Designing a nanobody against a bacterial DUF1330 domain protein

A largely helical protein surface that mixes charged, polar and nonpolar side chains is a demanding thing to bind. Polar groups give up water when they are covered, so a binder has to offer them new partners while also fitting the nonpolar patches. Here the target is a bacterial DUF1330 domain-containing protein and the binder is a nanobody. All structures and binding effects below are computed predictions, not experimental findings.

Target sequence: MTALIVIELTVKNGDKLKEYSAQTPAILKKFNGELLIKGKTSQLHDSANLSPAYDTMVVFQFPSKEDASAWYNSPEYQELLGLRDEAMSSTFKLLA

Starting nanobody: EVQLVESGGGLVQAGGSLRLSCVASGIVDDIEISAWYRQPPGNERDWVATILEERPRYADSVKGRFTVSRDNAKNTLYLQMNSLEPEDTATYYCWDNKAKIWGQGTLVTVSS

The two are predicted to dock like this:
Amino acid sequence: MTALIVIELTVKNGDKLKEYSAQTPAILKKFNGELLIKGKTSQLHDSANLSPAYDTMVVFQFPSKEDASAWYNSPEYQELLGLRDEAMSSTFKLLA
Amino acid sequence: EVQLVESGGGLVQAGGSLRLSCVASGIVDDIEISAWYRQPPGNERDWVATILEERPRYADSVKGRFTVSRDNAKNTLYLQMNSLEPEDTATYYCWDNKAKIWGQGTLVTVSS
Repeated sequence: MTALIVIELTVKNGDKLKEYSAQTPAILKKFNGELLIKGKTSQLHDSANLSPAYDTMVVFQFPSKEDASAWYNSPEYQELLGLRDEAMSSTFKLLA
Repeated sequence: EVQLVESGGGLVQAGGSLRLSCVASGIVDDIEISAWYRQPPGNERDWVATILEERPRYADSVKGRFTVSRDNAKNTLYLQMNSLEPEDTATYYCWDNKAKIWGQGTLVTVSS
């Protein structure tokens, strides 16, 4: 069953984002993950400000939720969490 | 207090075979030993193989020569290494996908 990781984010530091983004494609490939879509978002509705005001969405597609979870929990990706949090404010959700 | 312990490493001549094991000890409810990595002398740790839901994946450098497998009843991950080459010399580590911990490592030395 195909799974998605849905990421909502706002960039905090463009140079850190470049450094982070340079490393993530190789890690995704190890888990058969692919970029499905990336784009700027506009708020259509948010009842009672239930979510942060993110302006960008990135979606990765994986063959299974196990692959997606293994990617996120991999030592390669986990080593990037500090850099990621300097680069962006974000939330990661697994849709499966 | 969960530990991963690799075994089966050693010295082997090129062309030979070794079988590595990785076993979890302690509380095993949150354990999913899923991957092998290796660290060649003086280099960074490299991915070797992963198995999830009985679906193995391999780094290109080992595909066709190494086989990863898992015995869920024993909480044990295996790596069968055939047709070994000197470039396979490294300390081999297992990785647990849920606990996010490394094993202690087992040294494999392949002589020419």

Residues are numbered sequentially along each chain, not by an antibody scheme, and mutations are always in the nanobody. Each variant is built on and compared with the template, the best design so far. The first template is the starting nanobody, which has no reliably predicted position on the target.

1. Q: Is predicted binding lower or higher after Val28 to Ser and Asp29 to Ile in CDR1, with Arg57 to Trp in CDR2? A: Lower. The variant trades two charges for hydrophobic side chains and makes position 28 polar. Neither design settles on the target, so contacts cannot explain the drop.

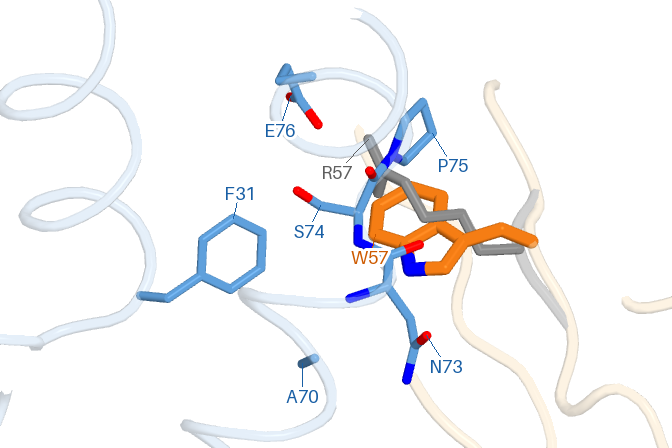
Arg57 to Trp near target Phe31, Ala70 and Pro75, with the old binder laid onto the new pose, the old side chain gray, the new one orange and target residues blue. Dashes in these pictures mark polar contacts in a single prediction; the text goes by what most predictions agree on, which may be fewer bonds.

2. Q: Do Asp29 to Ile and Ile33 to Glu in CDR1, with Glu53 to His in CDR2, leave predicted binding unchanged? A: No, it goes down. An acid shifts along CDR1 and another leaves CDR2, but no dependable binding position emerges.

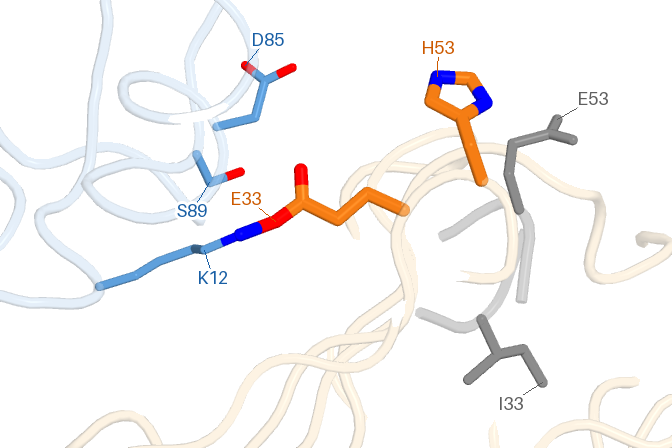
Glu53 to His and Ile33 to Glu near target Lys12, Asp85 and Ser89, with the old binder laid onto the new pose.

3. Q: Is binding enhanced by Asp30 to Glu and Ile31 to Asp in CDR1, plus Arg57 to Trp? A: No, it is predicted to diminish. The nanobody becomes more negative, but its placement remains too uncertain to blame charge.

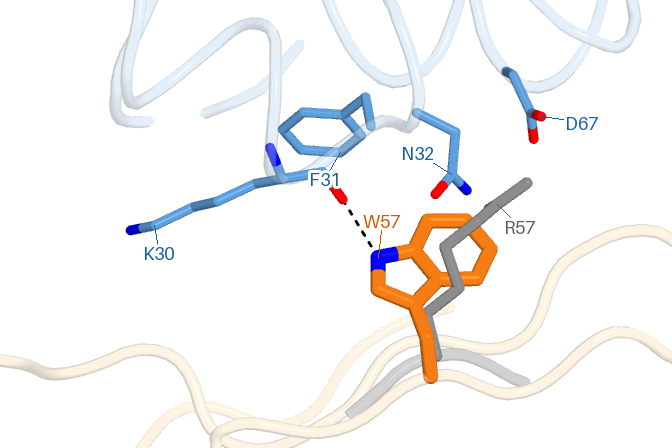
Arg57 to Trp with target Lys30, Phe31, Asn32 and Asp67.

4. Q: Claim: Leu52 to Gly, in CDR2, makes a better binder than the template. Agree or disagree? A: Disagree; it is predicted to bind worse. Glycine removes a hydrophobic side chain and loosens the backbone, though no trustworthy contacts show whether either matters here.

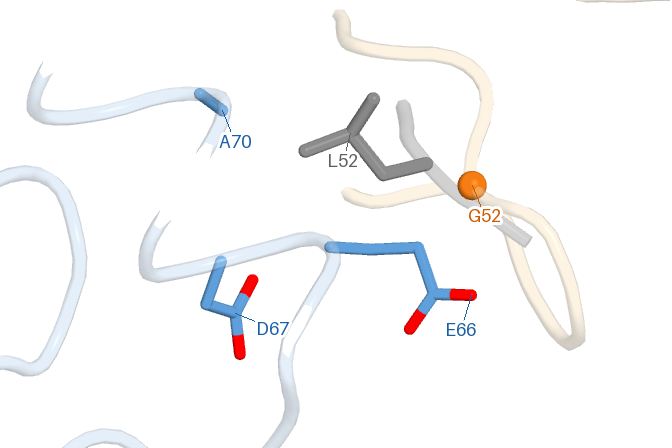
Leu52 to Gly with target Glu66, Asp67 and Ala70.

5. Q: Are Val28 to Thr, Leu52 to Ser and, in CDR3, Lys98 to Gly together neutral for binding? A: No, they are predicted to be detrimental. Two hydrophobic side chains give way to hydroxyl-bearing ones and a positive charge disappears, again without a defined interface.

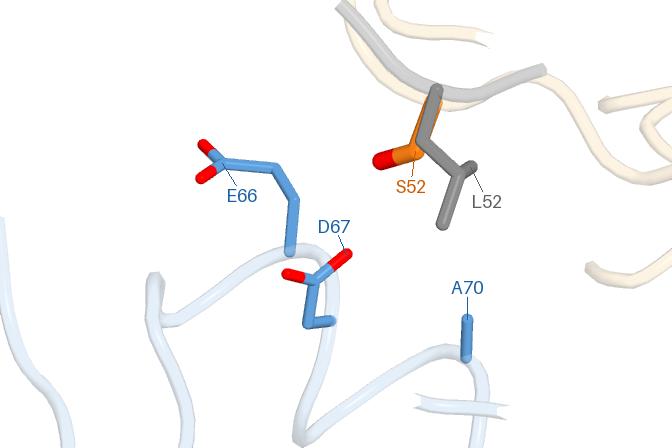
Leu52 to Ser with target Glu66, Asp67 and Ala70.

6. Q: Is predicted binding lower or higher after Ile31 to Asp and Ile33 to Glu? A: Lower. CDR1, already acidic, gains two more carboxylates. The model finds no steady partners for them, so the cause stays open.

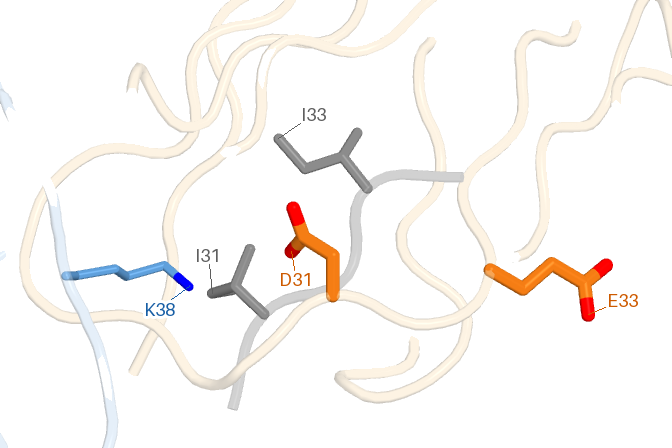
Ile33 to Glu and Ile31 to Asp near target Lys38, with the old binder laid onto the new pose.

7. Q: Does Arg57 to Tyr leave predicted binding unchanged? A: No, it goes down. A neutral aromatic ring replaces a flexible cation, and the nanobody still has no clear place on the target. The starting design remains the template.

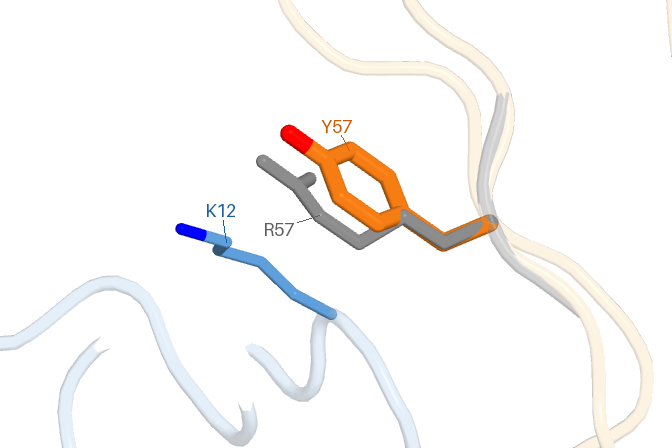
Arg57 to Tyr near target Lys12, with the old binder laid onto the new pose.

8. Q: Is binding enhanced by Glu32 to His, Glu54 to Ser and Asn97 to Ser, one in each CDR? A: Yes, it is predicted to be enhanced, and a credible pose appears. Ser97 rests against target Ala70, and its backbone hydrogen-bonds to target Asn73. His32 only grazes target Glu66, while Ser54 makes no lasting contact. Removing two acids may ease the approach to the target's Glu66 and Asp67, but no single mutation can be credited. This variant becomes the template.

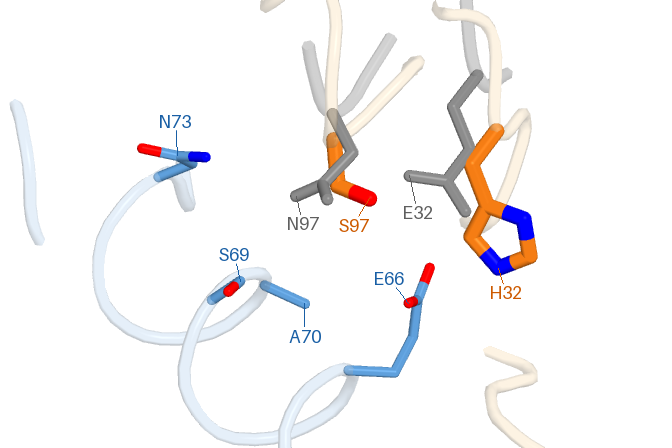
Asn97 to Ser and Glu32 to His with target Glu66, Ser69, Ala70 and Asn73.

9. Q: Claim: Thr50 to Ser, Glu53 to Gln and Arg55 to His, all in CDR2, improve on the template. Agree or disagree? A: Disagree; predicted binding is much worse, and the pose is lost. In the template, Thr50 has no steady partner, Glu53 presses against the like-charged target Glu66, and Arg55 forms a salt bridge with target Asp67. Neutralizing Glu53 should relieve repulsion, so the likelier cost is the bridge, which a shorter, mostly uncharged histidine would struggle to keep.

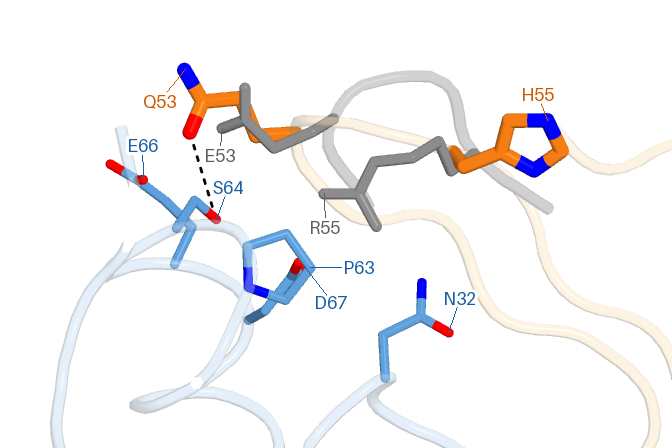
Glu53 to Gln and Arg55 to His with target Ser64, Glu66 and Asp67.

10. Q: Are Glu53 to His and Arg57 to Trp together neutral for binding? A: No, they are predicted to be strongly detrimental, leaving no reliable pose. The template's Arg57 lies against target Lys30 and Asn32, hydrogen-bonding to Asn32 and to the backbone of target Lys29 and Lys30. Losing those bonds may outweigh any relief from removing the acid at 53.

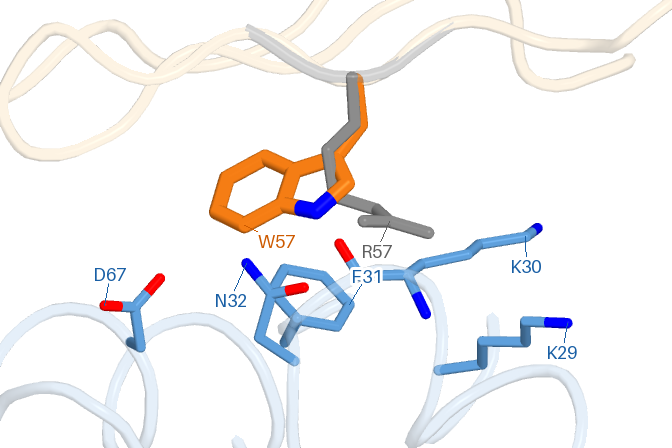
Arg57 to Trp with target Lys29, Lys30, Asn32 and Asp67, the variant laid onto the earlier design's pose.

11. Q: Is predicted binding lower or higher after Leu52 to Ile? A: Higher. Leucine touches target Phe31, Asp67 and Ala70, while isoleucine keeps the first two and exchanges Ala70 for target Glu66. Branching nearer the backbone may fit this pose better, though so modest a contact change does not fully explain the gain. Ile52 joins the template.

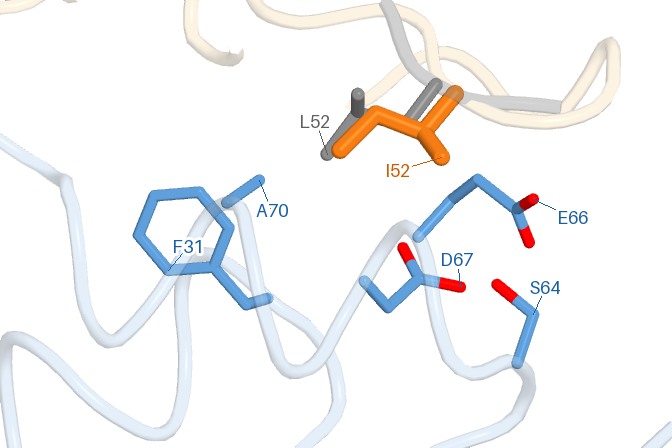
Leu52 to Ile with target Phe31, Glu66, Asp67 and Ala70.

12. Q: Do Arg57 to Tyr and, in CDR3, Trp95 to Gln leave predicted binding unchanged? A: No, it falls sharply, and the placement becomes uncertain. In this template, Arg57 lies along target Lys30, Phe31 and Asn32, with a hydrogen bond to Asn32 and a salt bridge to target Asp67. Trp95 covers target Pro75. The variant gives up both a charge pair and a broad nonpolar face, and either loss could be responsible.

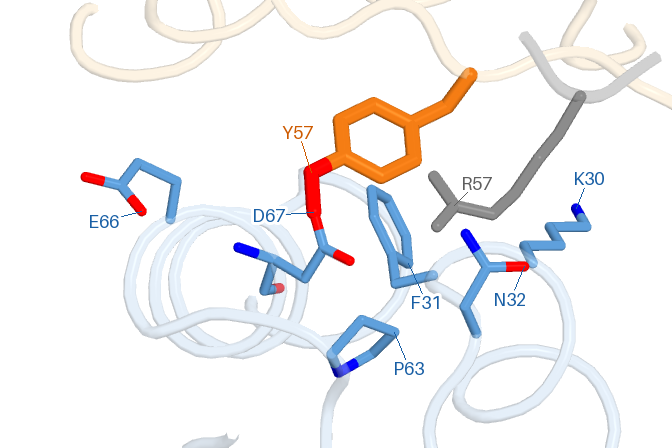
Arg57 to Tyr with target Lys30, Phe31, Asn32 and Asp67.

13. Q: Is binding enhanced by Arg57 to Phe with Trp95 to Gln? A: No, it is predicted to be greatly diminished, again with no settled pose. Phenylalanine can supply neither arginine's salt bridge nor its side-chain hydrogen bonds. Because Gln95 is also present, the ring at 57 cannot be judged separately.

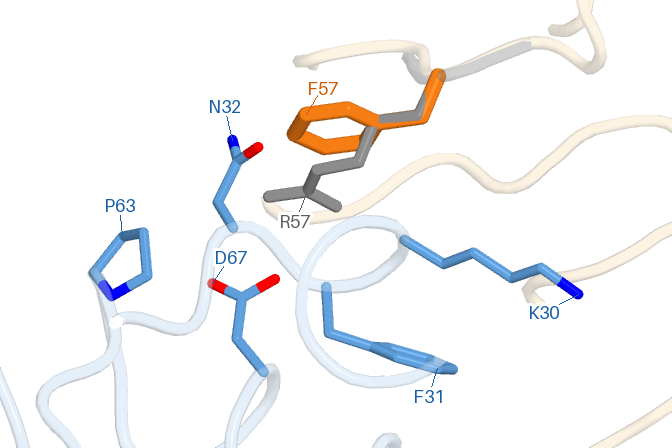
Arg57 to Phe with target Phe31, Asn32 and Asp67, the variant laid onto the earlier design's pose.

14. Q: Claim: Glu53 to His with Pro56 to Thr, both in CDR2, beats the template. Agree or disagree? A: Agree, it is predicted to bind better. Where Glu53 faced target Glu66 with the same charge, His53 hydrogen-bonds to it. Position 56 makes no steady contact before or after. The nanobody's Thr50 now meets target Phe31 as Ile52 leaves it, and Arg55 gains a hydrogen bond to target Ser64. Turning repulsion into attraction is a plausible cause, though replacing proline may also let the loop adjust. Both mutations are carried forward.

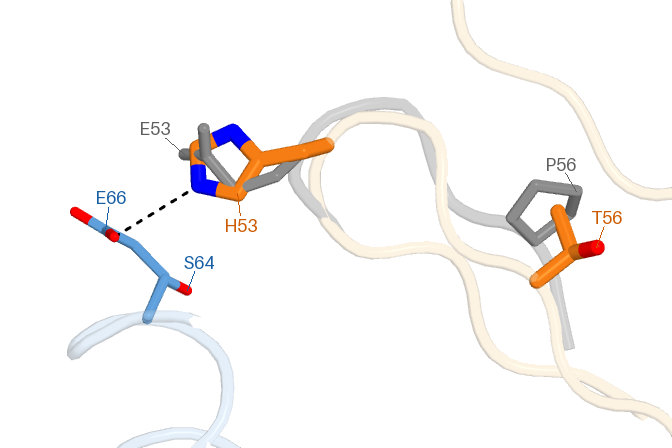
Glu53 to His and Pro56 to Thr with target Ser64 and Glu66.

15. Q: Is Arg57 to Trp, on its own, neutral for binding? A: No, it is predicted to be highly detrimental, and the pose is no longer dependable. The template's Arg57 hydrogen-bonds to the backbone of target Lys29 and touches target Asn32. With this loop around it, the bulky, rigid indole apparently cannot replace those contacts.

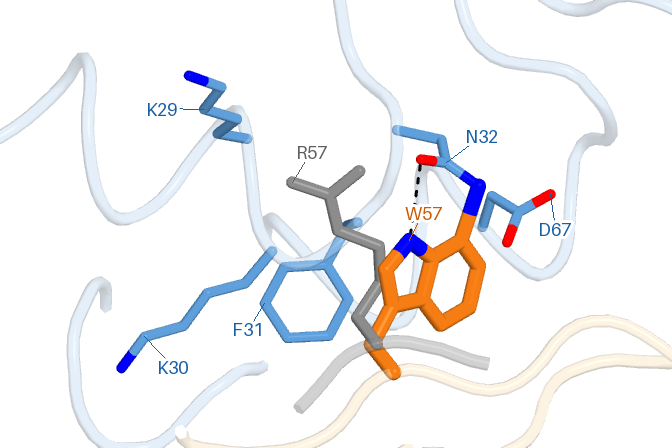
Arg57 to Trp with target Lys29, Lys30, Phe31, Asn32 and Asp67.

16. Q: Is predicted binding lower or higher after Thr50 to Gln, Arg55 to Leu and Arg57 to Lys? A: Much lower, with no convincing pose. All three alter contacts: Thr50 with target Phe31, Arg57 with target Lys29 and Asn32, and Arg55 with target Pro63, Ser64 and Asp67. Lysine preserves the charge at 57, but leucine cannot form the salt bridge from 55 to Asp67. As in variant 9, that bridge is a suspect, although both variants also change Thr50.

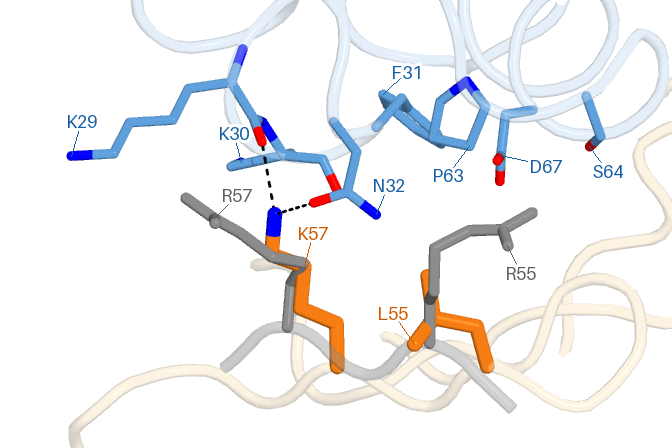
Arg57 to Lys and Arg55 to Leu with target Lys29, Asn32, Ser64 and Asp67.

17. Q: Do Ile33 to Glu, Ile52 to Gly and Arg57 to Trp leave predicted binding unchanged? A: No, it goes up. Ile33 had no steady partner, whereas Glu33 nestles against target Ser69 and Ala70, hydrogen-bonding to Ser69, target Asn73 and the Ala70 backbone. Ile52 covered target Glu66, Asp67 and Ala70, but Gly52 merely brushes Glu66. Trp57 leaves arginine's partners, target Lys29 and Asn32, to cover all three plus target Phe31, and it hydrogen-bonds to Asp67. Glycine probably vacates the space that the indole needs, which would explain why Trp57 fares poorly whenever position 52 is bulky.

Elsewhere in the nanobody, Trp47 reaches target Phe31, and the backbones of His53 and Ser54 bond to target Glu66. His53 gives up its earlier bond to Glu66, Arg55 leaves target Pro63, and Ser97 leaves target Ala70. Each of these three new residues appears in an earlier losing variant, so context evidently matters. All three enter the template.

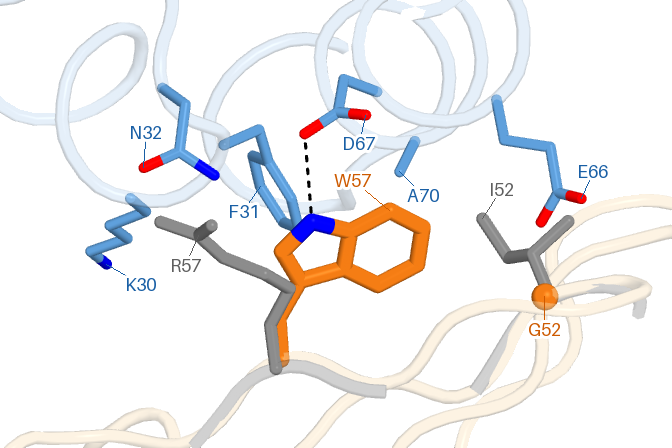
Arg57 to Trp and Ile52 to Gly with target Phe31, Glu66, Asp67 and Ala70, the old binder laid onto the new pose.

18. Q: Is binding enhanced by Ser54 to Gly, in CDR2? A: No, it is predicted to diminish. Ser54 holds target Glu66 through both hydroxyl and backbone, while Gly54 makes no lasting contact. The backbone bonds from His53 and Arg55 to Glu66 also vanish, and Glu33 no longer rests on target Ser69. His53 newly touches Glu66 and bonds to Ser69, evidently without compensating. Serine probably both binds the carboxylate and steadies the loop around it.

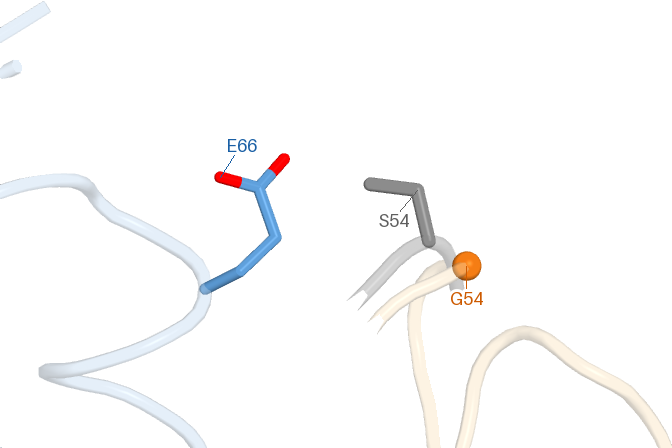
Ser54 to Gly with target Glu66.

19. Q: Claim: Trp95 to Ile makes a better binder than the template. Agree or disagree? A: Disagree; it is predicted to bind far worse, with no reliable pose. Trp95 lies against target Pro75, and proline rings pair well with flat aromatic faces. Isoleucine is hydrophobic but smaller and branched, so size and shape seem to matter, consistent with both Gln95 variants.

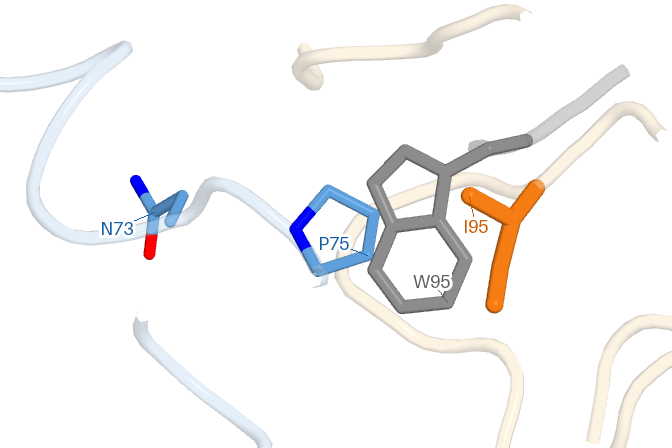
Trp95 to Ile with target Asn73 and Pro75.

The best design overall is variant 17, which carries His32, Glu33, Gly52, His53, Ser54, Thr56, Trp57 and Ser97 as changes from the start. It is predicted to bind far better than the starting nanobody, although confidence in its interface is only moderate.

Final nanobody: EVQLVESGGGLVQAGGSLRLSCVASGIVDDIHESAWYRQPPGNERDWVATIGHSRTWYADSVKGRFTVSRDNAKNTLYLQMNSLEPEDTATYYCWDSKAKIWGQGTLVTVSS

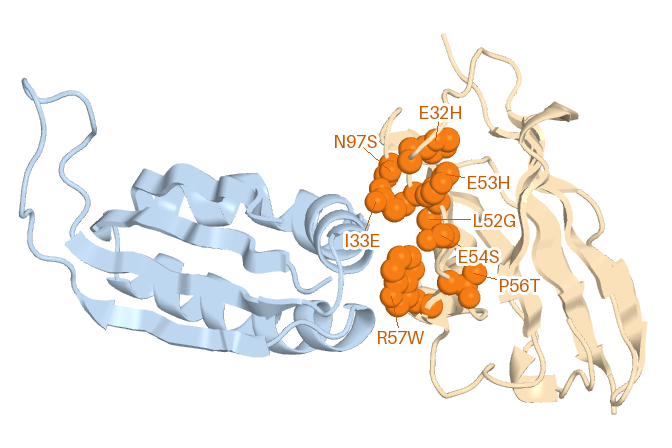
The whole final complex, with the target pale blue, the binder pale orange and side chains that differ from the start as orange spheres.

What does this target want from a binder? At its acidic pair, Glu66 and Asp67, the predictions favor hydrogen-bond donors and a positive charge. The nanobody's backbone at 53 to 55 and its Ser54 hydroxyl hold Glu66, while Arg55 forms a salt bridge with Asp67. Target Ser69 and Asn73 suit an acceptor such as Glu33.

The nonpolar patches favor aromatic cover. Nanobody Trp47, Thr50 and Trp57 gather around target Phe31, with Trp57 extending over target Ala70. Trp95 and the framework's Tyr37 and Trp102 meet target Pro75, and Tyr37 also hydrogen-bonds to target Glu76.

The predictions argue against placing an acid beside target Glu66, removing the nanobody's Ser54 hydroxyl or shrinking Trp95, and, less directly, against giving up Arg55. They favor tryptophan at 57 only in the company of Gly52 and Glu33, which suggests that a large side chain and the room for it should be designed together.